Interviewer: The target is the host cell division inhibitor Icd-like protein from Gammaproteobacteria: MREQPPTRHRPTLYLVYATPLADGRTVKDTVAARDEDEAYQKARELYPRDRFAVTVYLQSADDD

The starting antibody Fv, numbered sequentially along each chain, is: VH: QVQLKESGPGLVAPSQSLSITCTVSGFSLDDNIVHWVRQPPGKGLEWLGMMLDEDSKSYNSALKSRLSISKDNSKSQVFLKMNSLQTDDTAMYYCASNPLLIRYTIFYWGQGTSVTVSS VL: DIVMTQSPSSLAMSVGQKVTMNCKSSQSLLRKYDGNNALAWYQQKPGQSPKLLIYFASTRASGVPDRFIGSGSGTDFTLTISSVEAEDLADYFCQQNYNSPLTFGGGTKVEIK

Designer: None of these binders has been made or tested, so every structure and binding effect is a prediction.

Interviewer: The first mutant has VH N to T at position 98 and VL Y to H at position 33. What happens?

Designer: It is predicted to bind worse, so the starting design stays. VL H33 keeps the tyrosine's hydrogen bond to target E36 and its contact with Y40, but the smaller ring no longer reaches D37. VH T98 loses a faint contact with target Y57. Either loss could contribute.

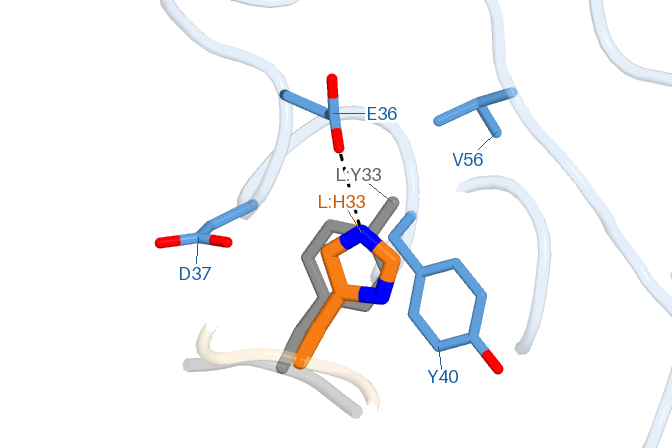
VL Y to H at position 33 near target E36, D37 and Y40, with the old side chain gray, the new one orange and target residues blue. Each close-up shows one of several predicted models, with close polar atoms joined by dashes; the text follows the consensus of the predictions, so the two can differ.

Interviewer: What about VH S to N at position 56, S to Y at 58 and L to I at 100?

Designer: The modelled interaction gets stronger, and this becomes the best design so far. VH N56 trades the serine's contact with target Q59 for packing against L15 and hydrogen bonds to S60. Where serine only grazed target D63, VH Y58 bonds to the L58 backbone and rests against S60. VH I100 still meets target Y17 and Y57 but loses its backbone hydrogen bonds. The new grip around target S60 plausibly explains the gain, though no substitution is isolated.

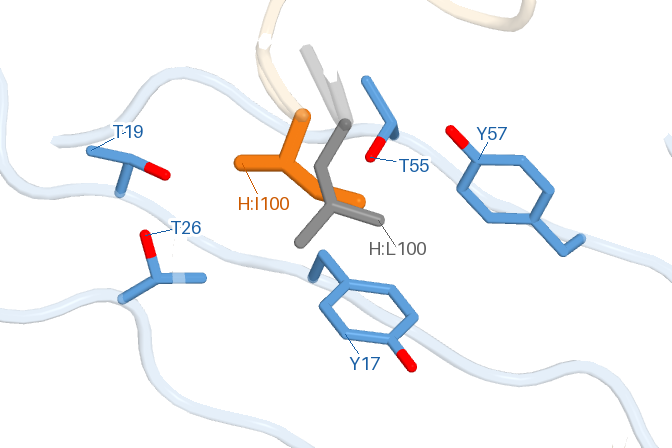
VH L to I at position 100, with target Y17, T55 and Y57.

Interviewer: Next come VH I to V at position 33 and Y to D at 58, with VL Y to K at 33.

Designer: That mutant is predicted to bind far worse and is dropped. Its placement on the target is too uncertain to describe new contacts. It replaces two contacting rings, one at target L58 and S60 and one at E36 and Y40, with charged groups, which may weaken both patches together.

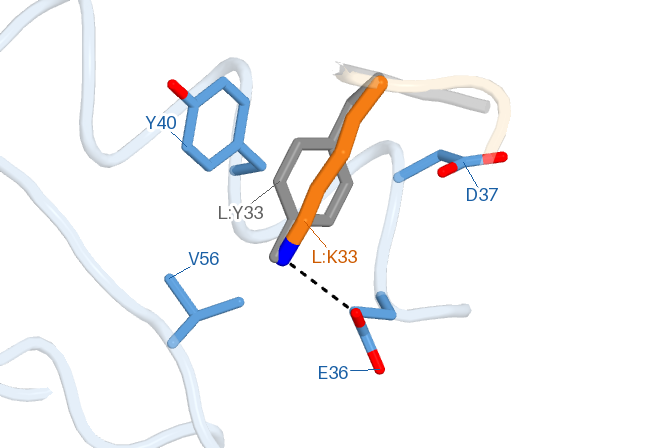
VL Y to K at position 33, with target E36, D37 and Y40.

Interviewer: And VH D to N at position 30, with VL K to S at 32 and N to K at 36?

Designer: Predicted binding is about the same, so none is kept. VL S32 hydrogen-bonds to target D37 where lysine packed against it, apparently an even exchange. The other two positions make no lasting contact before or after.

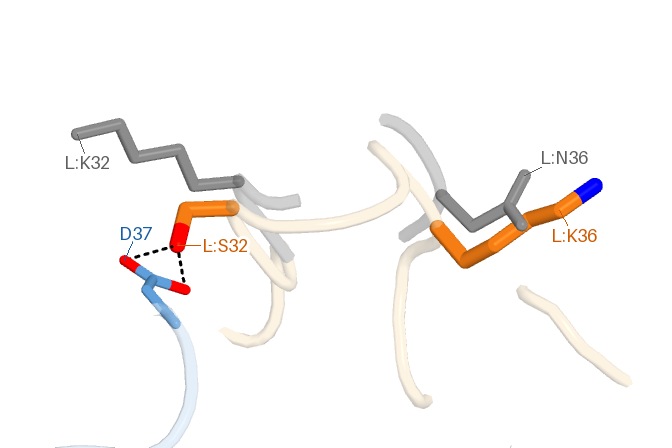
VL K to S at position 32 and N to K at 36, with target D37.

Interviewer: How about VH N to D at position 56 and Y to F at 58, plus VL R to I at 31?

Designer: The modelled interaction weakens, and the mutant is set aside. VH D56 keeps the bond to the backbone of target S60 but loses the one to its side chain. VH F58, lacking a hydroxyl, cannot bond to the target L58 backbone. VL I31 gives up only a marginal contact with target E36, so the missing hydrogen bonds seem the likelier cause.

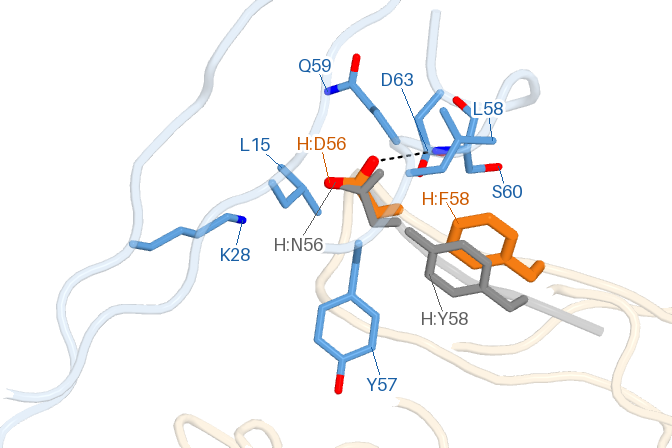
VH N to D at position 56 and Y to F at 58, with target L15, L58, Q59 and S60.

Interviewer: Suppose VH takes I to L at position 33, D to L at 53 and R to N at 103.

Designer: It is predicted to bind far worse, and nothing carries forward. VH N103 still meets target V56 and Y57, but a neutral amide cannot replace arginine's salt bridge to E36. VH L33 stays against target Y57, and VH L53 firms up a slight contact with target Y17. Nearby, VH D55 and N56 lose their bonds to target S60 as that loop engages target K28. Either the salt bridge or this rearrangement could be responsible.

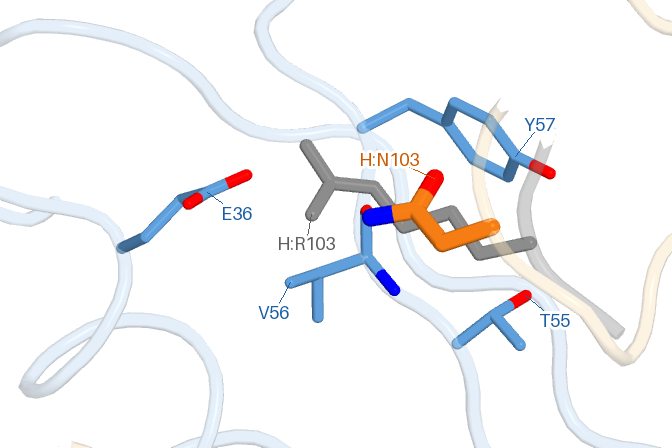
VH R to N at position 103, with target E36, V56 and Y57.

Interviewer: What follows from VH L to Q at position 101 and I to L at 106?

Designer: This mutant is predicted to bind better and becomes the best design so far. VH L101 simply lay against target T19 and A53. Glutamine preserves that packing, adds target V54, and hydrogen-bonds to the backbone of Y17, V54 and T55 and the side chains of T19 and T55. An amide both donates and accepts hydrogen bonds, which suits these polar strand groups. VH L106 has no stable target contact, so glutamine is the likelier contributor, although they change together.

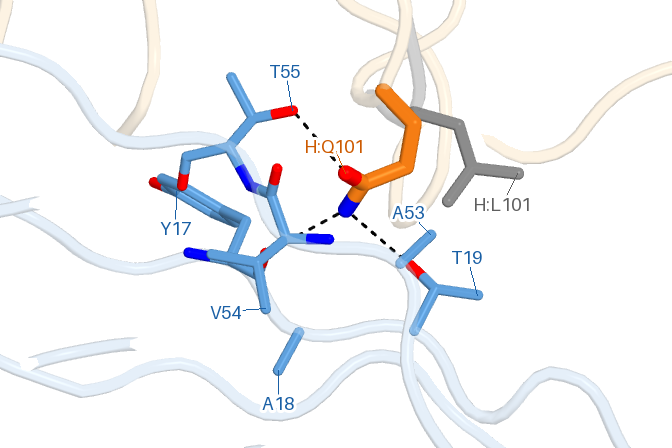
VH L to Q at position 101, with target Y17, T19, A53, V54 and T55.

Interviewer: Now take VH V to I at position 34, with VL K to S at 32 and N to K at 36.

Designer: The modelled interaction is essentially unchanged, and the best design so far stands. VL S32 again swaps packing for a hydrogen bond at target D37, while the other two stay out of the interface.

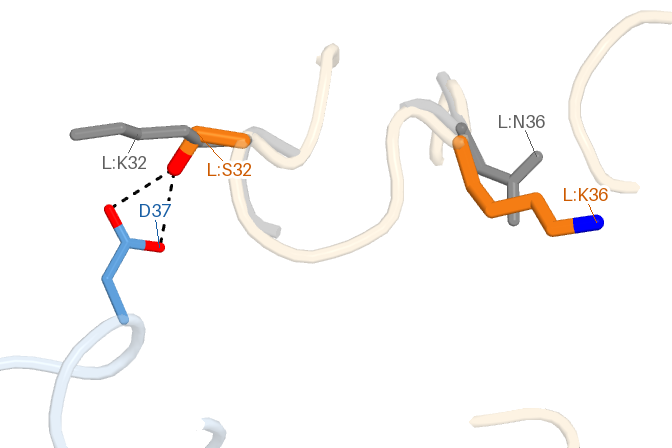
VL K to S at position 32 and N to K at 36, shown with target D37.

Interviewer: What do VH R to I at position 103 and Y to P at 104 do?

Designer: They make the modelled interaction much weaker and are discarded. VH I103 only brushes target T55, losing arginine's salt bridge to E36, bond to the V56 backbone and packing against Y57. VH P104 still touches target Y57, but proline may constrain the loop unfavorably. New contacts with target M1 and R2 evidently do not compensate.

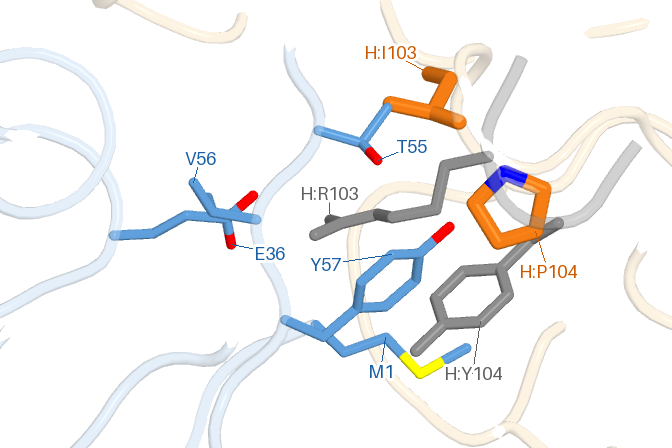
VH R to I at position 103 and Y to P at 104, with target M1, E36, T55 and Y57.

Interviewer: And VH F to M at position 107, with VL A to L at 38 and N to T at 97?

Designer: The modelled interaction gets stronger, making this the best design so far. None of these positions steadily touches the target, before or after, so their own contacts don't explain it. Elsewhere, VH D30 gains a salt bridge to target R25, VH Y58 reaches target Q59, and target Y57 gains contact with VH I100 while losing VH M50. Repacking within the antibody may adjust the loops.

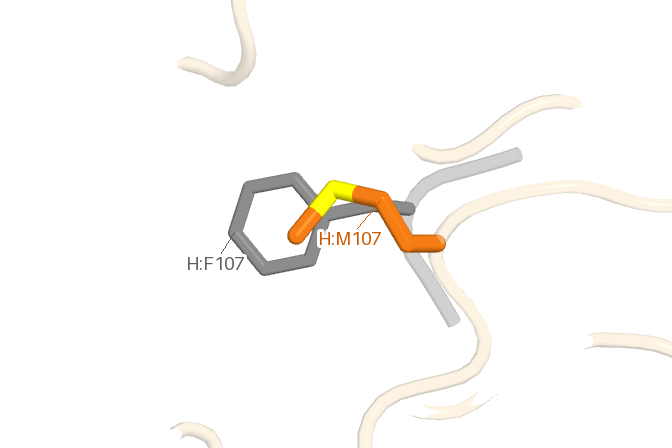
VH F to M at position 107, with no target residue near enough to draw.

Interviewer: Then VH V to I at position 34 and T to I at 105, with VL K to S at 32?

Designer: Predicted binding hardly moves, so they are not adopted. Neither VH position engages the target. VL S32 turns a glancing contact with target D37 into a hydrogen bond, and VL Y33 bonds to target E36, but the salt bridge to target R25 disappears.

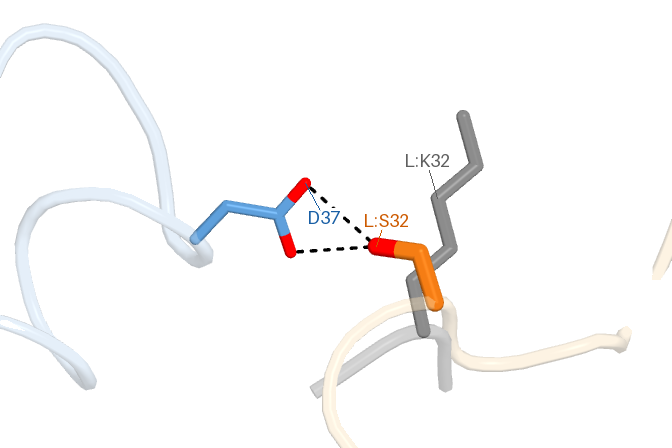
VL K to S at position 32, with target D37.

Interviewer: What about VH I to A at position 33, with VL K to S at 32 and N to R at 99?

Designer: It is predicted to bind about as well, and the best design so far remains. VH A33 loses isoleucine's contact with target Y57, VL S32 bonds to target D37, and VL R99 finds no steady partner. The isoleucine's contact may be dispensable, or its loss may be offset.

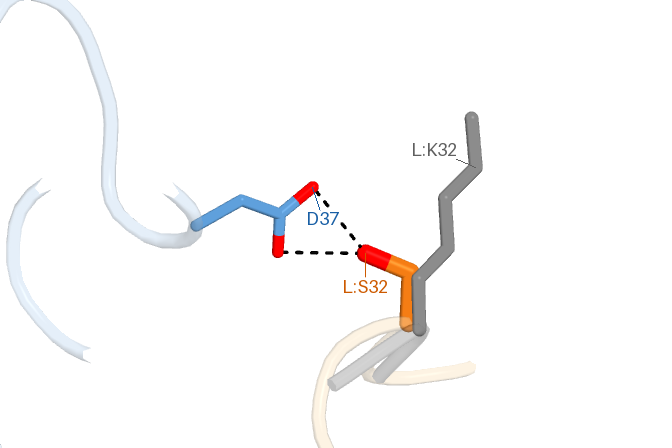
VL K to S at position 32, beside target D37.

Interviewer: Consider VH P to M at position 99 and Q to I at 101, with VL Y to K at 33.

Designer: The modelled interaction gets far weaker, so that mutant is dropped. VH I101 packs broadly across the target strands but makes none of glutamine's hydrogen bonds. VL K33 leaves the tyrosine's site on target E36 and Y40 for D37 and Q41. VH M99, like proline, only skims target Y57. Lost hydrogen bonds and lost ring packing are both plausible causes.

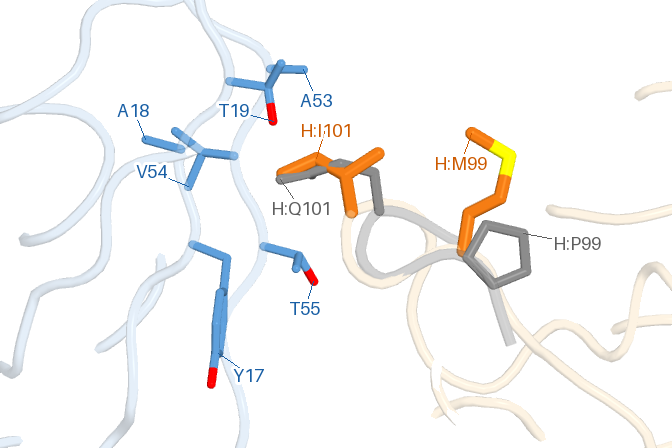
VH Q to I at position 101 and P to M at 99, with target Y17, T19, A53 and T55.

Interviewer: How do VH L to I at position 52, I to L at 100 and Q to I at 101 fare?

Designer: The mutant is predicted to bind much worse and is not kept. VH I52 exchanges target Y17 for L15, while VH L100 preserves isoleucine's contacts. VH I101 retains only its backbone bond to target T55. Losing glutamine's side-chain network again looks costly, though VH position 52 may share the blame.

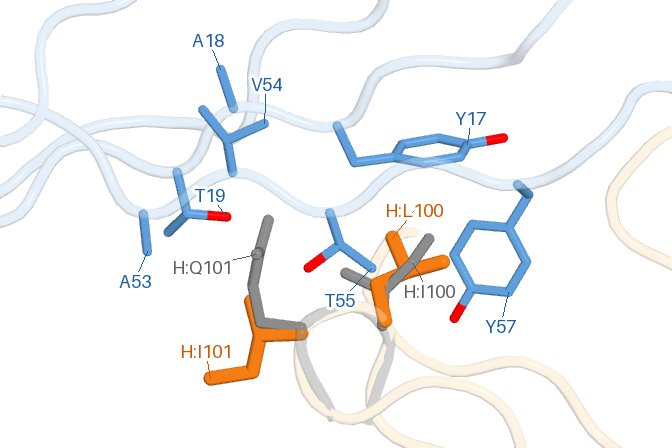
VH Q to I at position 101 and I to L at 100, with target Y17, T19, T55 and Y57.

Interviewer: And VH D to N at position 30, N to D at 56 and P to R at 99?

Designer: Here the modelled interaction gets weaker, and none carries forward. VH N30 loses the salt bridge to target R25. VH D56 gains one to target K28 but gives up asparagine's bonds to S60, and VH R99 remains marginal at target Y57. Both mutants with VH D56 lose bonding to target S60, which suggests those bonds matter.

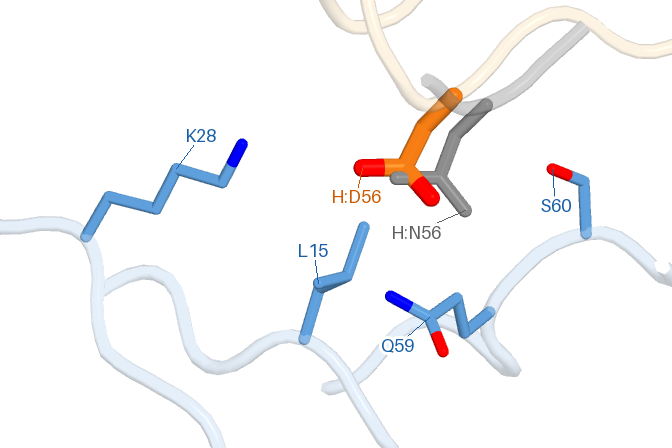
VH N to D at position 56, with target L15, K28 and S60.

Interviewer: What happens with VH Y to S at position 58, I to L at 100 and Q to L at 101?

Designer: This return to three starting residues is predicted to bind worse and is set aside. VH S58 loses the tyrosine's bonds to the backbone of target L58 and S60. VH L100 stops packing against target Y57. VH L101 still touches target T19 and A53, but its side chain cannot hydrogen-bond. Each loss may contribute.

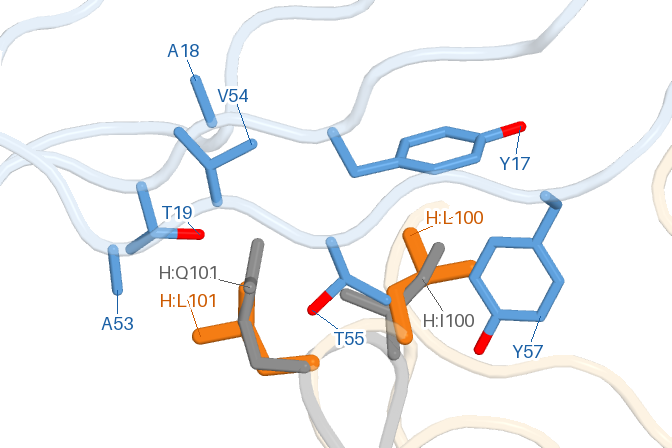
VH Q to L at position 101 and I to L at 100, with target Y17, T19, A53 and Y57.

Interviewer: What about VL K to S at position 32 and S to L at 100?

Designer: The modelled interaction holds level, so neither is adopted. VL S32 bonds to target D37, VL L100 stays clear of the target, and the salt bridge to target R25 is lost. No mutant containing VL S32 improves predicted binding, despite its recurring hydrogen bond.

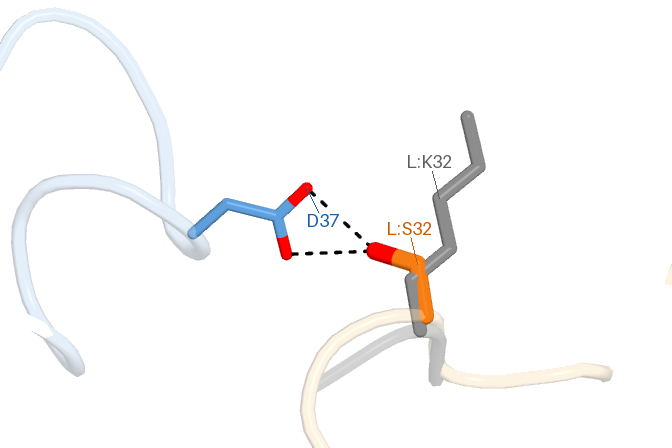
VL K to S at position 32, near target D37.

Interviewer: And VH Y to F at position 104, with VL Y to Q at 33?

Designer: That pair is predicted to bind far worse and is discarded. VH F104 keeps its ring against target Y57. VL Q33 still touches target Y40 but leaves E36 for D37 and Q41, and VH contacts with target R25, T26 and Y17 disappear. Every mutant replacing VL Y33 fares worse, which implicates that tyrosine, although it never changes alone.

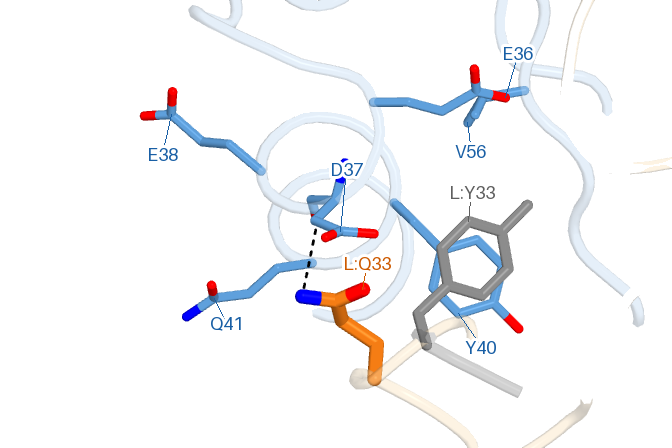
VL Y to Q at position 33, with target E36, D37, Y40 and Q41.

Interviewer: Which design comes out best overall?

Designer: The one carrying VH N56, Y58, I100, Q101, L106 and M107 with VL L38 and T97. It is predicted to bind far better than the start, with a confidently modelled interface: VH: QVQLKESGPGLVAPSQSLSITCTVSGFSLDDNIVHWVRQPPGKGLEWLGMMLDEDNKYYNSALKSRLSISKDNSKSQVFLKMNSLQTDDTAMYYCASNPIQIRYTLMYWGQGTSVTVSS VL: DIVMTQSPSSLAMSVGQKVTMNCKSSQSLLRKYDGNNLLAWYQQKPGQSPKLLIYFASTRASGVPDRFIGSGSGTDFTLTISSVEAEDLADYFCQQTYNSPLTFGGGTKVEIK

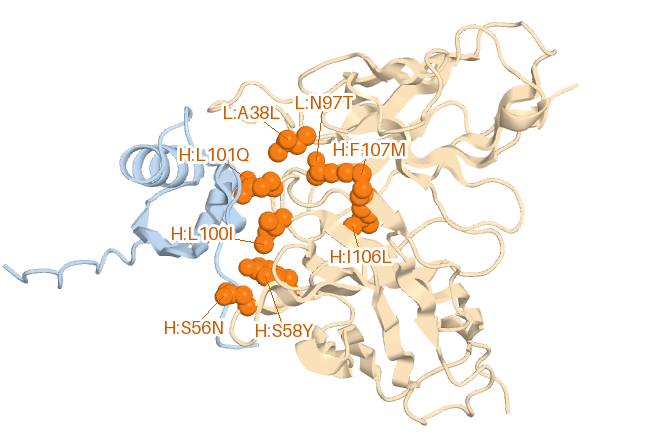
The whole final complex, with the target pale blue, the binder pale orange and side chains that differ from the start as orange spheres.

Interviewer: So what does this target want from a binder?

Designer: The predictions favor hydrogen bonds along its strands and the adjoining loop, around a hydrophobic center. That means glutamine at VH 101 for target T19, T55 and the nearby backbone, and asparagine at VH 56 with tyrosine at VH 58 for target L58 and S60. VH L52, I100 and Y104 supply packing in the patch formed by target Y17 and Y57. Target E36 is best served by a positive arginine at VH 103 and a tyrosine at VL 33, which also covers target Y40.

The predictions argue against aliphatic residues at VH 101, aspartate at VH 56, and removing the VH 103 charge or the tyrosines at VH 58 and VL 33. An extra bond to target D37 brings no evident gain, while positions supporting the loops are worth exploring. Because the substitutions come in groups, each preference remains an inference.